# Nanobody mutations against an isochorismatase-like protein

The target is an isochorismatase-like domain-containing protein from Pseudomonadota.

Target sequence: MIRGLEPGRKPALLISECQRGVIERGMTDFPGLADQVEERGMVPRIAALAQQFRAKGHPVIHLHVAHRPDYADLPKTSLIVARSIKNQRMRLGTAEADAVAALAPQASDILHSRTFSLLAFNGTDLDAMLRHRGIQTLVLAGVSTNIAINGLAVCGSDLGYQVVVAEDCTAGASAETHRFMVSNALPLYSTVTDSSAIMAQIEGA

Starting nanobody, numbered sequentially along its chain: QVQLVETGGGLVQPGGSLRLSCTASGFTFSKEDMTWYRQAPGKQRELVAVIFRNPDQTNYTDSVRGRFTISRDNTKNMVYLQMNSLKPEDTAVYYCNVLGRKSWGQGTQVTVSS

Here is the predicted structure of the unmutated complex.
């Protein structure tokens, strides 16, 4: 029994930033992250998890970043922001902002696109949308373990959601970064498990 | 040394069936998630199917869903791909692999033509 996925709980799968400009080798600014995504088999595992969520009638929500072309709403306070502006990354309407093909949103999925922020809750309607749908549990997949995934877990926990991290469906820029987060940080405010266990729990529900 | 040997390819008419086999050695087979990929001439290698270490958990690319079935036999260290209702667009070299592994075997050629 996975805490947060008990019978009667209403989960949603949140797939963080599985976009071509973030994780696709040859297009990403983060080749170490793309290497980890491939080595961990992350994308096929997310695809399987998403298919089962859809089959059980649970929401699949894609959390995407697609910046304004002028970057007018980006706070110039961090290295990640400065790098994105300098290299003109992830602009709305570009191929970089598209989902990777294997995780293209399906008709029943929700595409939640934001123009900025490392944290999808910040300055968006994500929390309101989840509340309106009666969602009680956030199942987290995607990238990166130490940035967006961690932010979603901390913020989601503080907002009163149960948070479940599918760790084999997440990746950081290095194996060490990922292992540190799943062993030392994420367990403090979420349930850390794997996609196989989640799929078995959802199937039996 | 991980070794994966694909067999069972051949020439078949549209609508026909083939069963591909993959013999695995050099690793703890029952603890790994296994895949079939395919590569058509001039195209990138694409995932076809995955079977997890829990063999009840599988997934397929949309173009083969309902026609192809992946399975595994942990006692024989084998992965299978049953391919039914074959179409000319299924023509490719088929490869099995451990999910996430970057090295590839020779594969097995499947040709679907009238």
């Amino acid at each position: 029994m996975i805490r947060g996925l008990e019978p009667g709980r209403k989960p949603a799968l949140l797939i963080s930033e599985c976009q071509r400009g973030v994780i696709e080798r040859g297009m990403t600014d983060f080749p170490g992250l793309a290497d980890q995504v491939e080595e961990r088999g992350m994308v096929p595992r997310i695809a399987a998890l998403a298919q089962q969520f859809r089959a059980k009638g649970h929401p699949v929500i894609h959390l995407h970043v697609a910046h304004r072309p002028d970057y007018a709403d980006l706070p110039k306070t961090s290295l990640i922001v400065a790098r994105s502006i300098k290299n003109q990354r992830m602009r709305l309407g570009t191929a970089e902002a598209d989902a990777v093909a294997a995780l293209a949103p399906q008709a029943s999925d929700i595409l939640h696109s934001r123009t900025f922020s490392l944290l999808a809750f910040n300055g968006t309607d994500l929390d309101a949308m989840l509340r309106h749908r009666g969602i009680q549990t956030l199942v987290l997949a995607g990238v990166s373990t130490n940035i967006a995934i961690n932010g979603l877990a901390v913020c989601g926990s503080d907002l009163g959601y149960q948070v479940v991290v599918a760790e084999d469906c997440t990746a950081g820029a290095s194996a060490e970064t990922h292992r540190f987060m799943v062993s030392n940080a994420l367990p403090l405010y979420s349930t850390v498990t794997d996609s196989s266990a989640i799929m078995a729990q959802i199937e039996g529900a | 040394q991980v070794q994966l040997v694909e067999t069972g390819g051949g020439l078949v008419q549209p609508g026909g069936s083939l069963r591909l086999s993959c013999t695995a050695s050099g690793f703890t087979f029952s603890k790994e998630d296994m895949t079939w990929y395919r590569q058509a001439p001039g195209k990138q290698r694409e995932l076809v199917a995955v079977i997890f270490r829990n063999p009840d958990q599988t997934n397929y690319t949309d173009s083969v869903r309902g026609r192809f079935t992946i399975s595994r036999d942990n006692t024989k260290n084998m992965v299978y791909l049953q391919m039914n209702s074959l179409k000319p667009e299924d023509t490719a070299v088929y490869y099995c692999n451990v999910l996430g592994r970057k090295s590839w075997g020779q594969g097995t050629q499947v040709t679907v033509s009238s």

Every structure here is modelled, and every binding outcome is a prediction drawn from those models rather than a measurement.

## The loops around target R45

Binder N59 in CDR2 rests against target A48, and L99 in CDR3 against target G41, P44 and R45. After N59K and L99D, is the binder predicted to bind more or less avidly?

Far less avidly, it seems. No reliable pose emerges, perhaps because charged side chains replace neutral ones at close-fitting spots. The starting design remains the parent sequence.

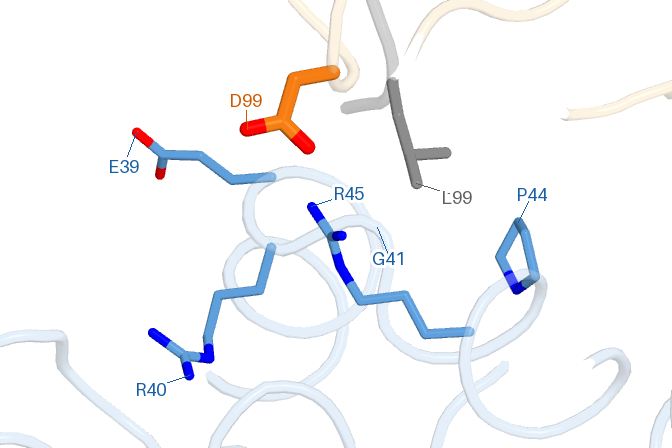
L99D on the parent's pose near target G41, P44 and R45, with the old side chain gray, the new one orange and target residues blue. In every panel, a dashed line is a polar contact in that particular model; some don't hold up in repeat predictions, and the text doesn't count them.

Binder R53 in CDR2 sits near the like-charged target R45, while G100 in CDR3 grazes target E38, E39 and G41. Is the R53K, G100A variant expected to keep, gain or lose binding?

It is likely to gain, and becomes the parent sequence. K53 still lies near R45, and A100 also brushes target R40. Binder F52 loses contact with R45, and L99 with G41, so the contacts do not explain the gain.

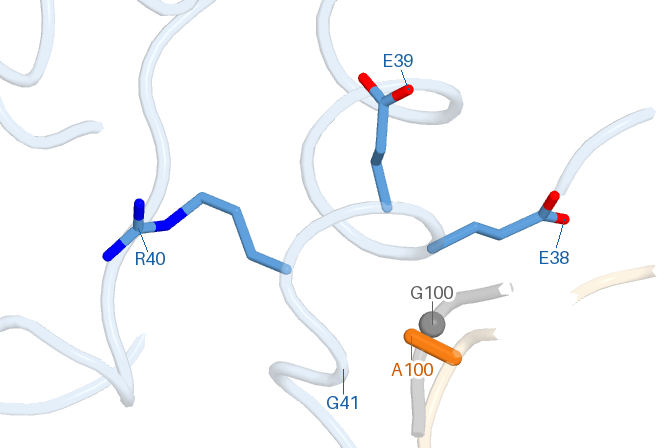
G100A beside target E38, E39, R40 and G41.

In CDR2, N54 skims target S196, while Q57 hydrogen-bonds to S196, including its backbone, and lies against it and target M199. If we introduce N54Q and Q57L, does predicted binding go down?

Yes, steeply, and the model finds no dependable pose. Leucine's side chain cannot hydrogen-bond, which is a plausible cause, though N54Q may contribute.

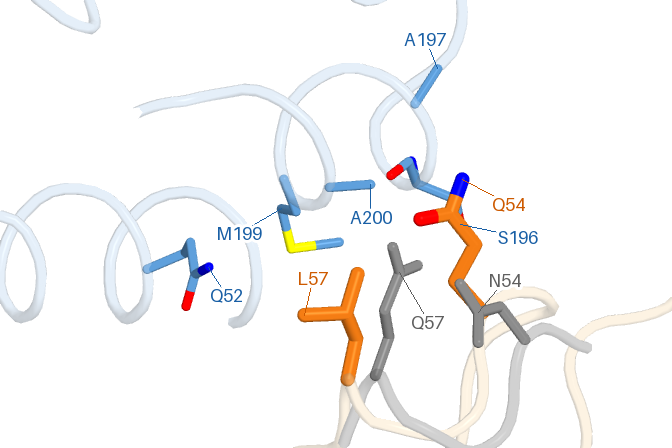
Q57L and N54Q near target S196, M199 and A200.

Binder D33 in CDR1 forms a salt bridge with target R45, and L99 touches target P44 and R45. True or false: D33Y with L99I would cost predicted binding.

True, a great deal, and the placement becomes uncertain. Tyrosine removes the charge that pairs with R45, and isoleucine's earlier branch may fit differently from leucine.

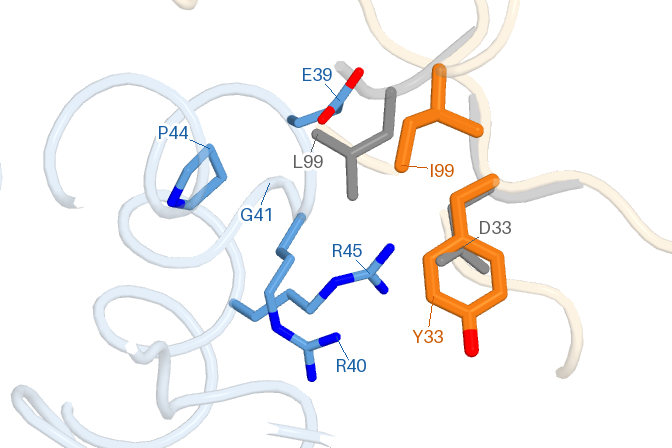
L99I and D33Y on the parent's pose near target P44 and R45.

## CDR2 and the helices at A48 and M199

Binder F52 in CDR2 nestles against target A48 and M199, while Q57 bonds to target S196. After F52W and Q57H, is modelled binding more or less avid?

Much less avid, with no convincing pose. Tryptophan may be too bulky here, and histidine may not reproduce glutamine's hydrogen-bond geometry.

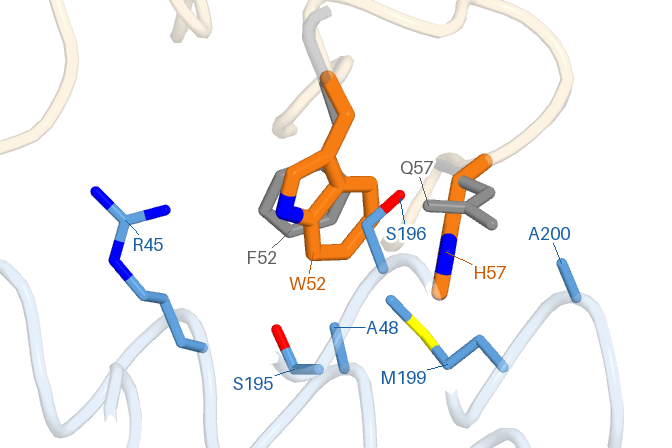
F52W and Q57H on the parent's pose near target A48, S196 and M199.

F52 covers target A48 and M199, and binder A100 lightly touches the target stretch from E38 to G41. Should we expect F52N with A100G to keep, gain or lose binding?

It is predicted to lose heavily, and no pose can be trusted. The starting design docks with glycine at 100, so suspicion falls on swapping F52's hydrophobic ring for a small polar amide.

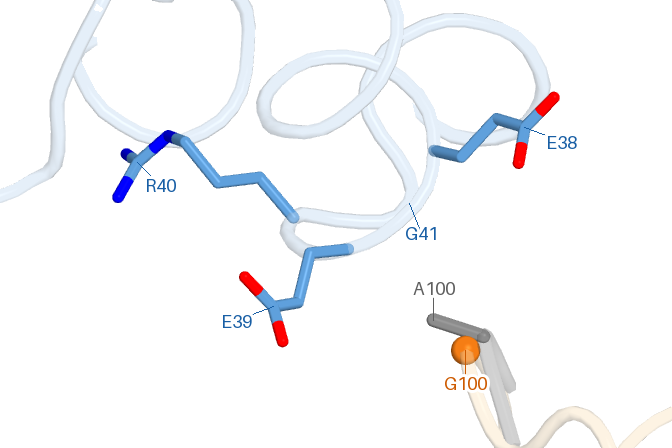
A100G on the parent's pose beside target E38 to G41.

In the current parent, N59 both touches target A48 and hydrogen-bonds to the backbone of target A47. F52 meets target A48 and M199, and L99 meets target P44 and R45. If we introduce F52S, N59F and L99F, does computed binding fall?

Yes, sharply, leaving no credible pose. One ring disappears while others arrive in place of smaller residues, and any of these mutations could spoil the fit.

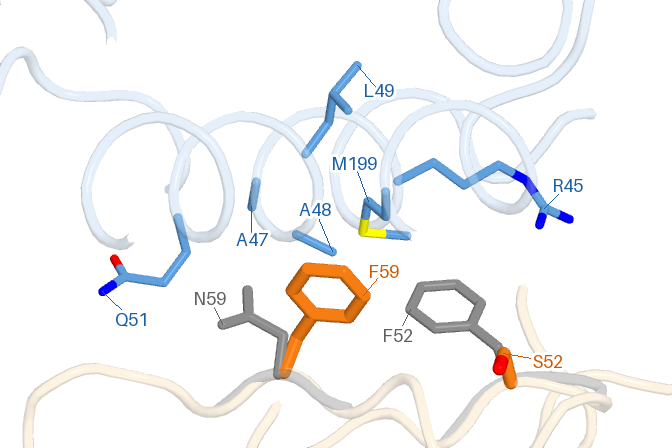
N59F and F52S on the parent's pose near target A47, A48 and M199.

Binder Q57 reaches target S196 and M199, while A100 skirts target E38 to G41. True or false: Q57T with A100N would weaken predicted binding.

True, by a wide margin, and the pose is unresolved. Threonine can hydrogen-bond but may be too short to reach S196, while asparagine might crowd position 100.

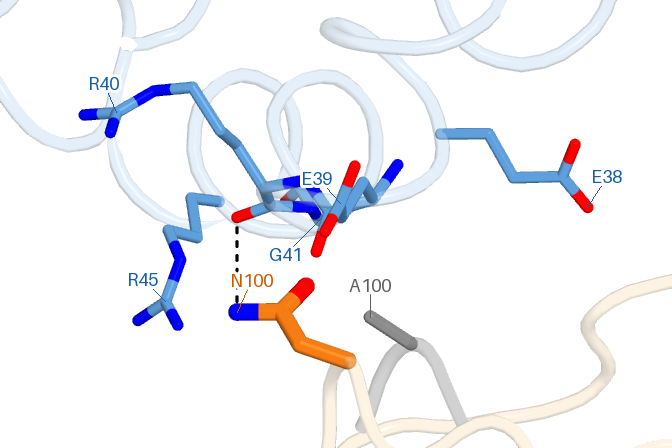
A100N near target E38 to G41 and R45.

Binder F52, Q57 and N59 together span target A47, A48, S196 and M199. After F52V, Q57A and N59H, does the model suggest more or less avid binding?

Far less avid, with no settled placement. Valine and alanine probably leave gaps at the interface, and histidine may miss the bond to A47.

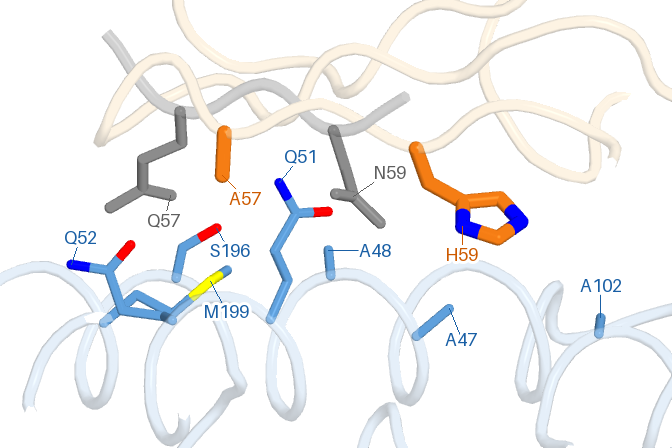
N59H and Q57A near target A47, A48, S196 and M199.

## The charged residues and the CDR2 contacts

Binder K31 in CDR1 has no consistent target contact. A100 brushes target E38 to G41, and K102 in CDR3 lies near the like-charged target R25. Are K31E, A100G and K102R together expected to keep, gain or lose binding?

They are predicted to gain a great deal, and this variant becomes the parent sequence. R102 remains near R25 but forms a salt bridge with target E38. G100 no longer brushes R40, and binder F52 and L99 regain their contacts with target R45 and G41, respectively. E31 still has no steady partner. Arginine's longer reach and glycine's small size may both help, but no mutation is tested alone.

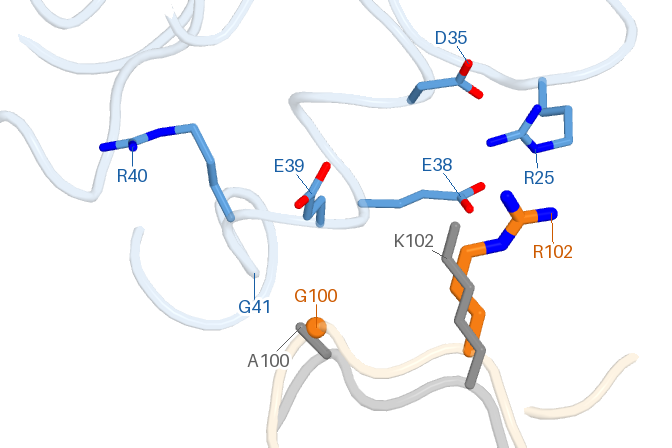
K102R and A100G near target R25 and E38 to G41.

F52 now lies against target R45, A48 and M199, and Q57 still bonds to target S196. If we introduce F52V and Q57S, does predicted binding go down?

Yes, it drops a long way, and no trustworthy pose remains. Valine stays hydrophobic and serine stays polar, but both are smaller, suggesting that reach matters as well as chemistry.

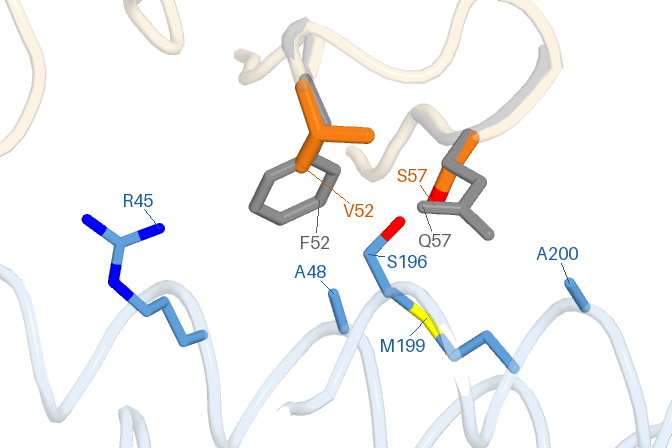
Q57S and F52V on the parent's pose near target R45, A48, S196 and M199.

Binder D33 pairs with target R45, and N59 bonds to the backbone of target A47. True or false: D33I with N59S would cost modelled binding.

True, and the loss is large, with no clear pose. Isoleucine cannot form the salt bridge, and serine may fall short of A47.

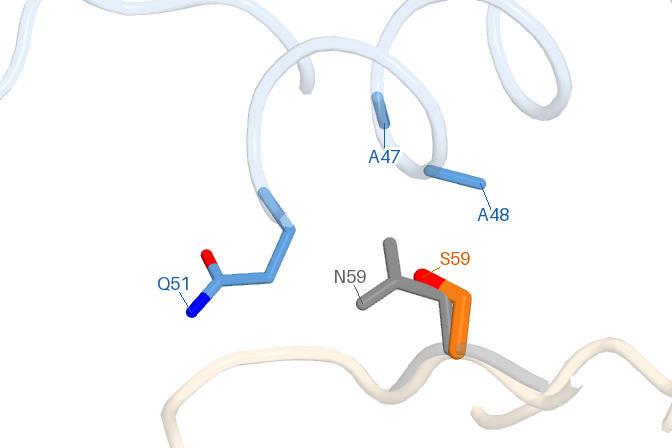
N59S on the parent's pose near target A47, A48 and Q51.

N59 contacts target A47 and A48, while binder R102 bridges to target E38 and sits near target R25. After N59Y and R102D, is predicted binding more or less avid?

Much less avid, although a pose does form. Y59 lies against target A47, A48 and Q51 without the bond to A47. D102 pairs with R25 but faces the like-charged E38. The backbone of binder Y60 gains a hydrogen bond to Q51, while binder R65 loses Q51 and F52 loses target R45. The new contacts apparently do not make up for the old ones.

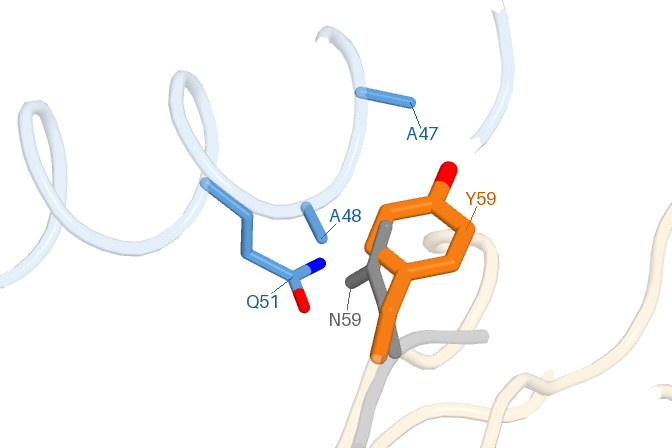
N59Y beside target A47, A48 and Q51.

## CDR3 and the surface from E38 to R45

Binder N54 grazes target S196, L99 rests on target G41, P44 and R45, and G100 skims target E38, E39 and G41. Is the N54T, L99R, G100F variant expected to keep, gain or lose binding?

A severe loss is predicted, with no reliable pose. Arginine at 99 could repel R45, and phenylalanine may be too large for position 100.

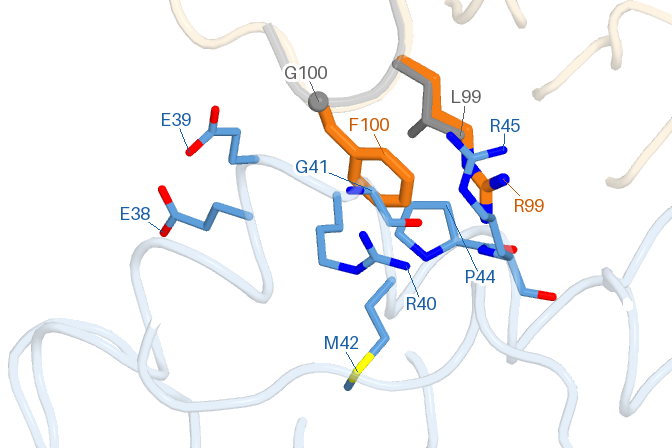
G100F and L99R on the parent's pose near target E38 to G41, P44 and R45.

N59 holds target A47 and A48, L99 covers target G41, P44 and R45, and G100 lies lightly by target E38, E39 and G41. If we introduce N59F, L99Q and G100P, does computed binding fall?

Yes, plainly, though a pose persists. F59 touches target A47, A48 and Q51 but lacks the hydrogen bond. Q99 keeps G41 and R45 but loses P44, which binder T35 and V50 now touch. P100 grazes target E39, R40 and R45. Binder Y60's backbone bonds to Q51, R65 lets go of it, and R102 loses its bridge to E38. Rigid proline may reshape CDR3, though its effect is not isolated.

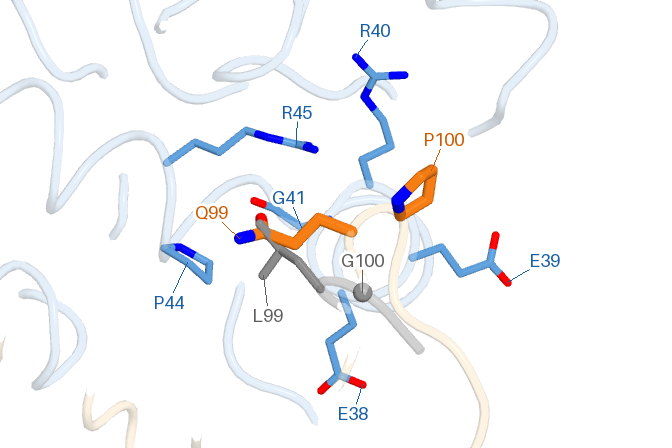
L99Q and G100P near target E38 to G41, P44 and R45.

Binder Q57 bonds to target S196, N59 bonds to target A47, and G100 brushes target E38, E39 and G41. True or false: Q57L, N59Y and G100F would cost predicted binding.

True, a great deal, and the model cannot place the binder with confidence. Y59 is compatible with a pose in an earlier round, so losing Q57's bonds or adding bulk at 100 seems the likelier cause.

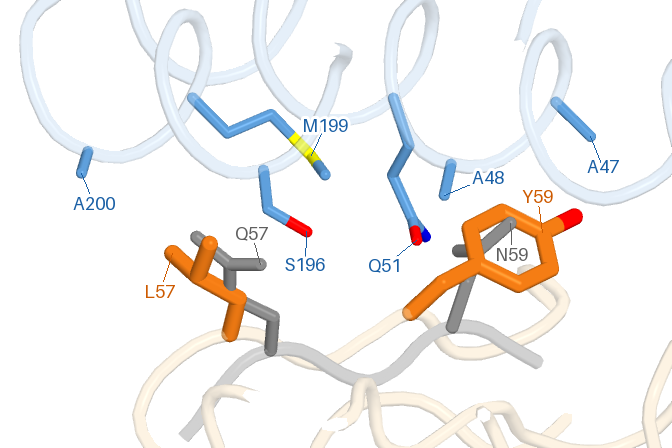
Q57L and N59Y near target A47, A48, S196 and M199.

## The whole interface

The best design comes from round 10 and carries K31E, R53K and K102R, with glycine restored at 100. Its modelled interface is confident, and it is predicted to bind far better than the start.

Final sequence: QVQLVETGGGLVQPGGSLRLSCTASGFTFSEEDMTWYRQAPGKQRELVAVIFKNPDQTNYTDSVRGRFTISRDNTKNMVYLQMNSLKPEDTAVYYCNVLGRRSWGQGTQVTVSS

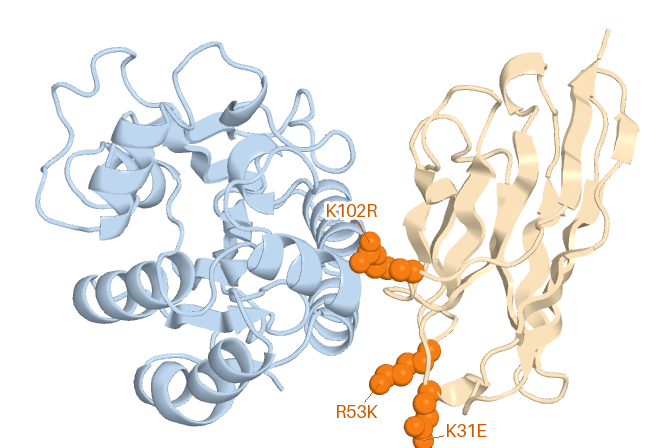
The final complex, with the target pale blue, the binder pale orange and side chains that differ from the start as orange spheres.

Because the mutations come in groups, the preferences at single positions are inferences. The predictions favor an acid at binder 33 for target R45, phenylalanine at 52 against R45, A48 and M199, and leucine at 99 over G41, P44 and R45. They favor amides that can hydrogen-bond: glutamine at 57 for target S196 and asparagine at 59 for the backbone of A47. Position 100 suits a small residue, glycine or alanine, and arginine at 102 can reach target E38 despite nearby R25. In the framework, binder L47 touches target P44, R65 touches Q51 and D62 hydrogen-bonds to Q106, though none of these positions is varied.

The predictions argue against replacing D33, F52 or Q57, since every variant that does so loses its pose. They also discourage charge at 99, bulk at 100, an acid at 102, and trading N59's hydrogen bond for an aromatic ring.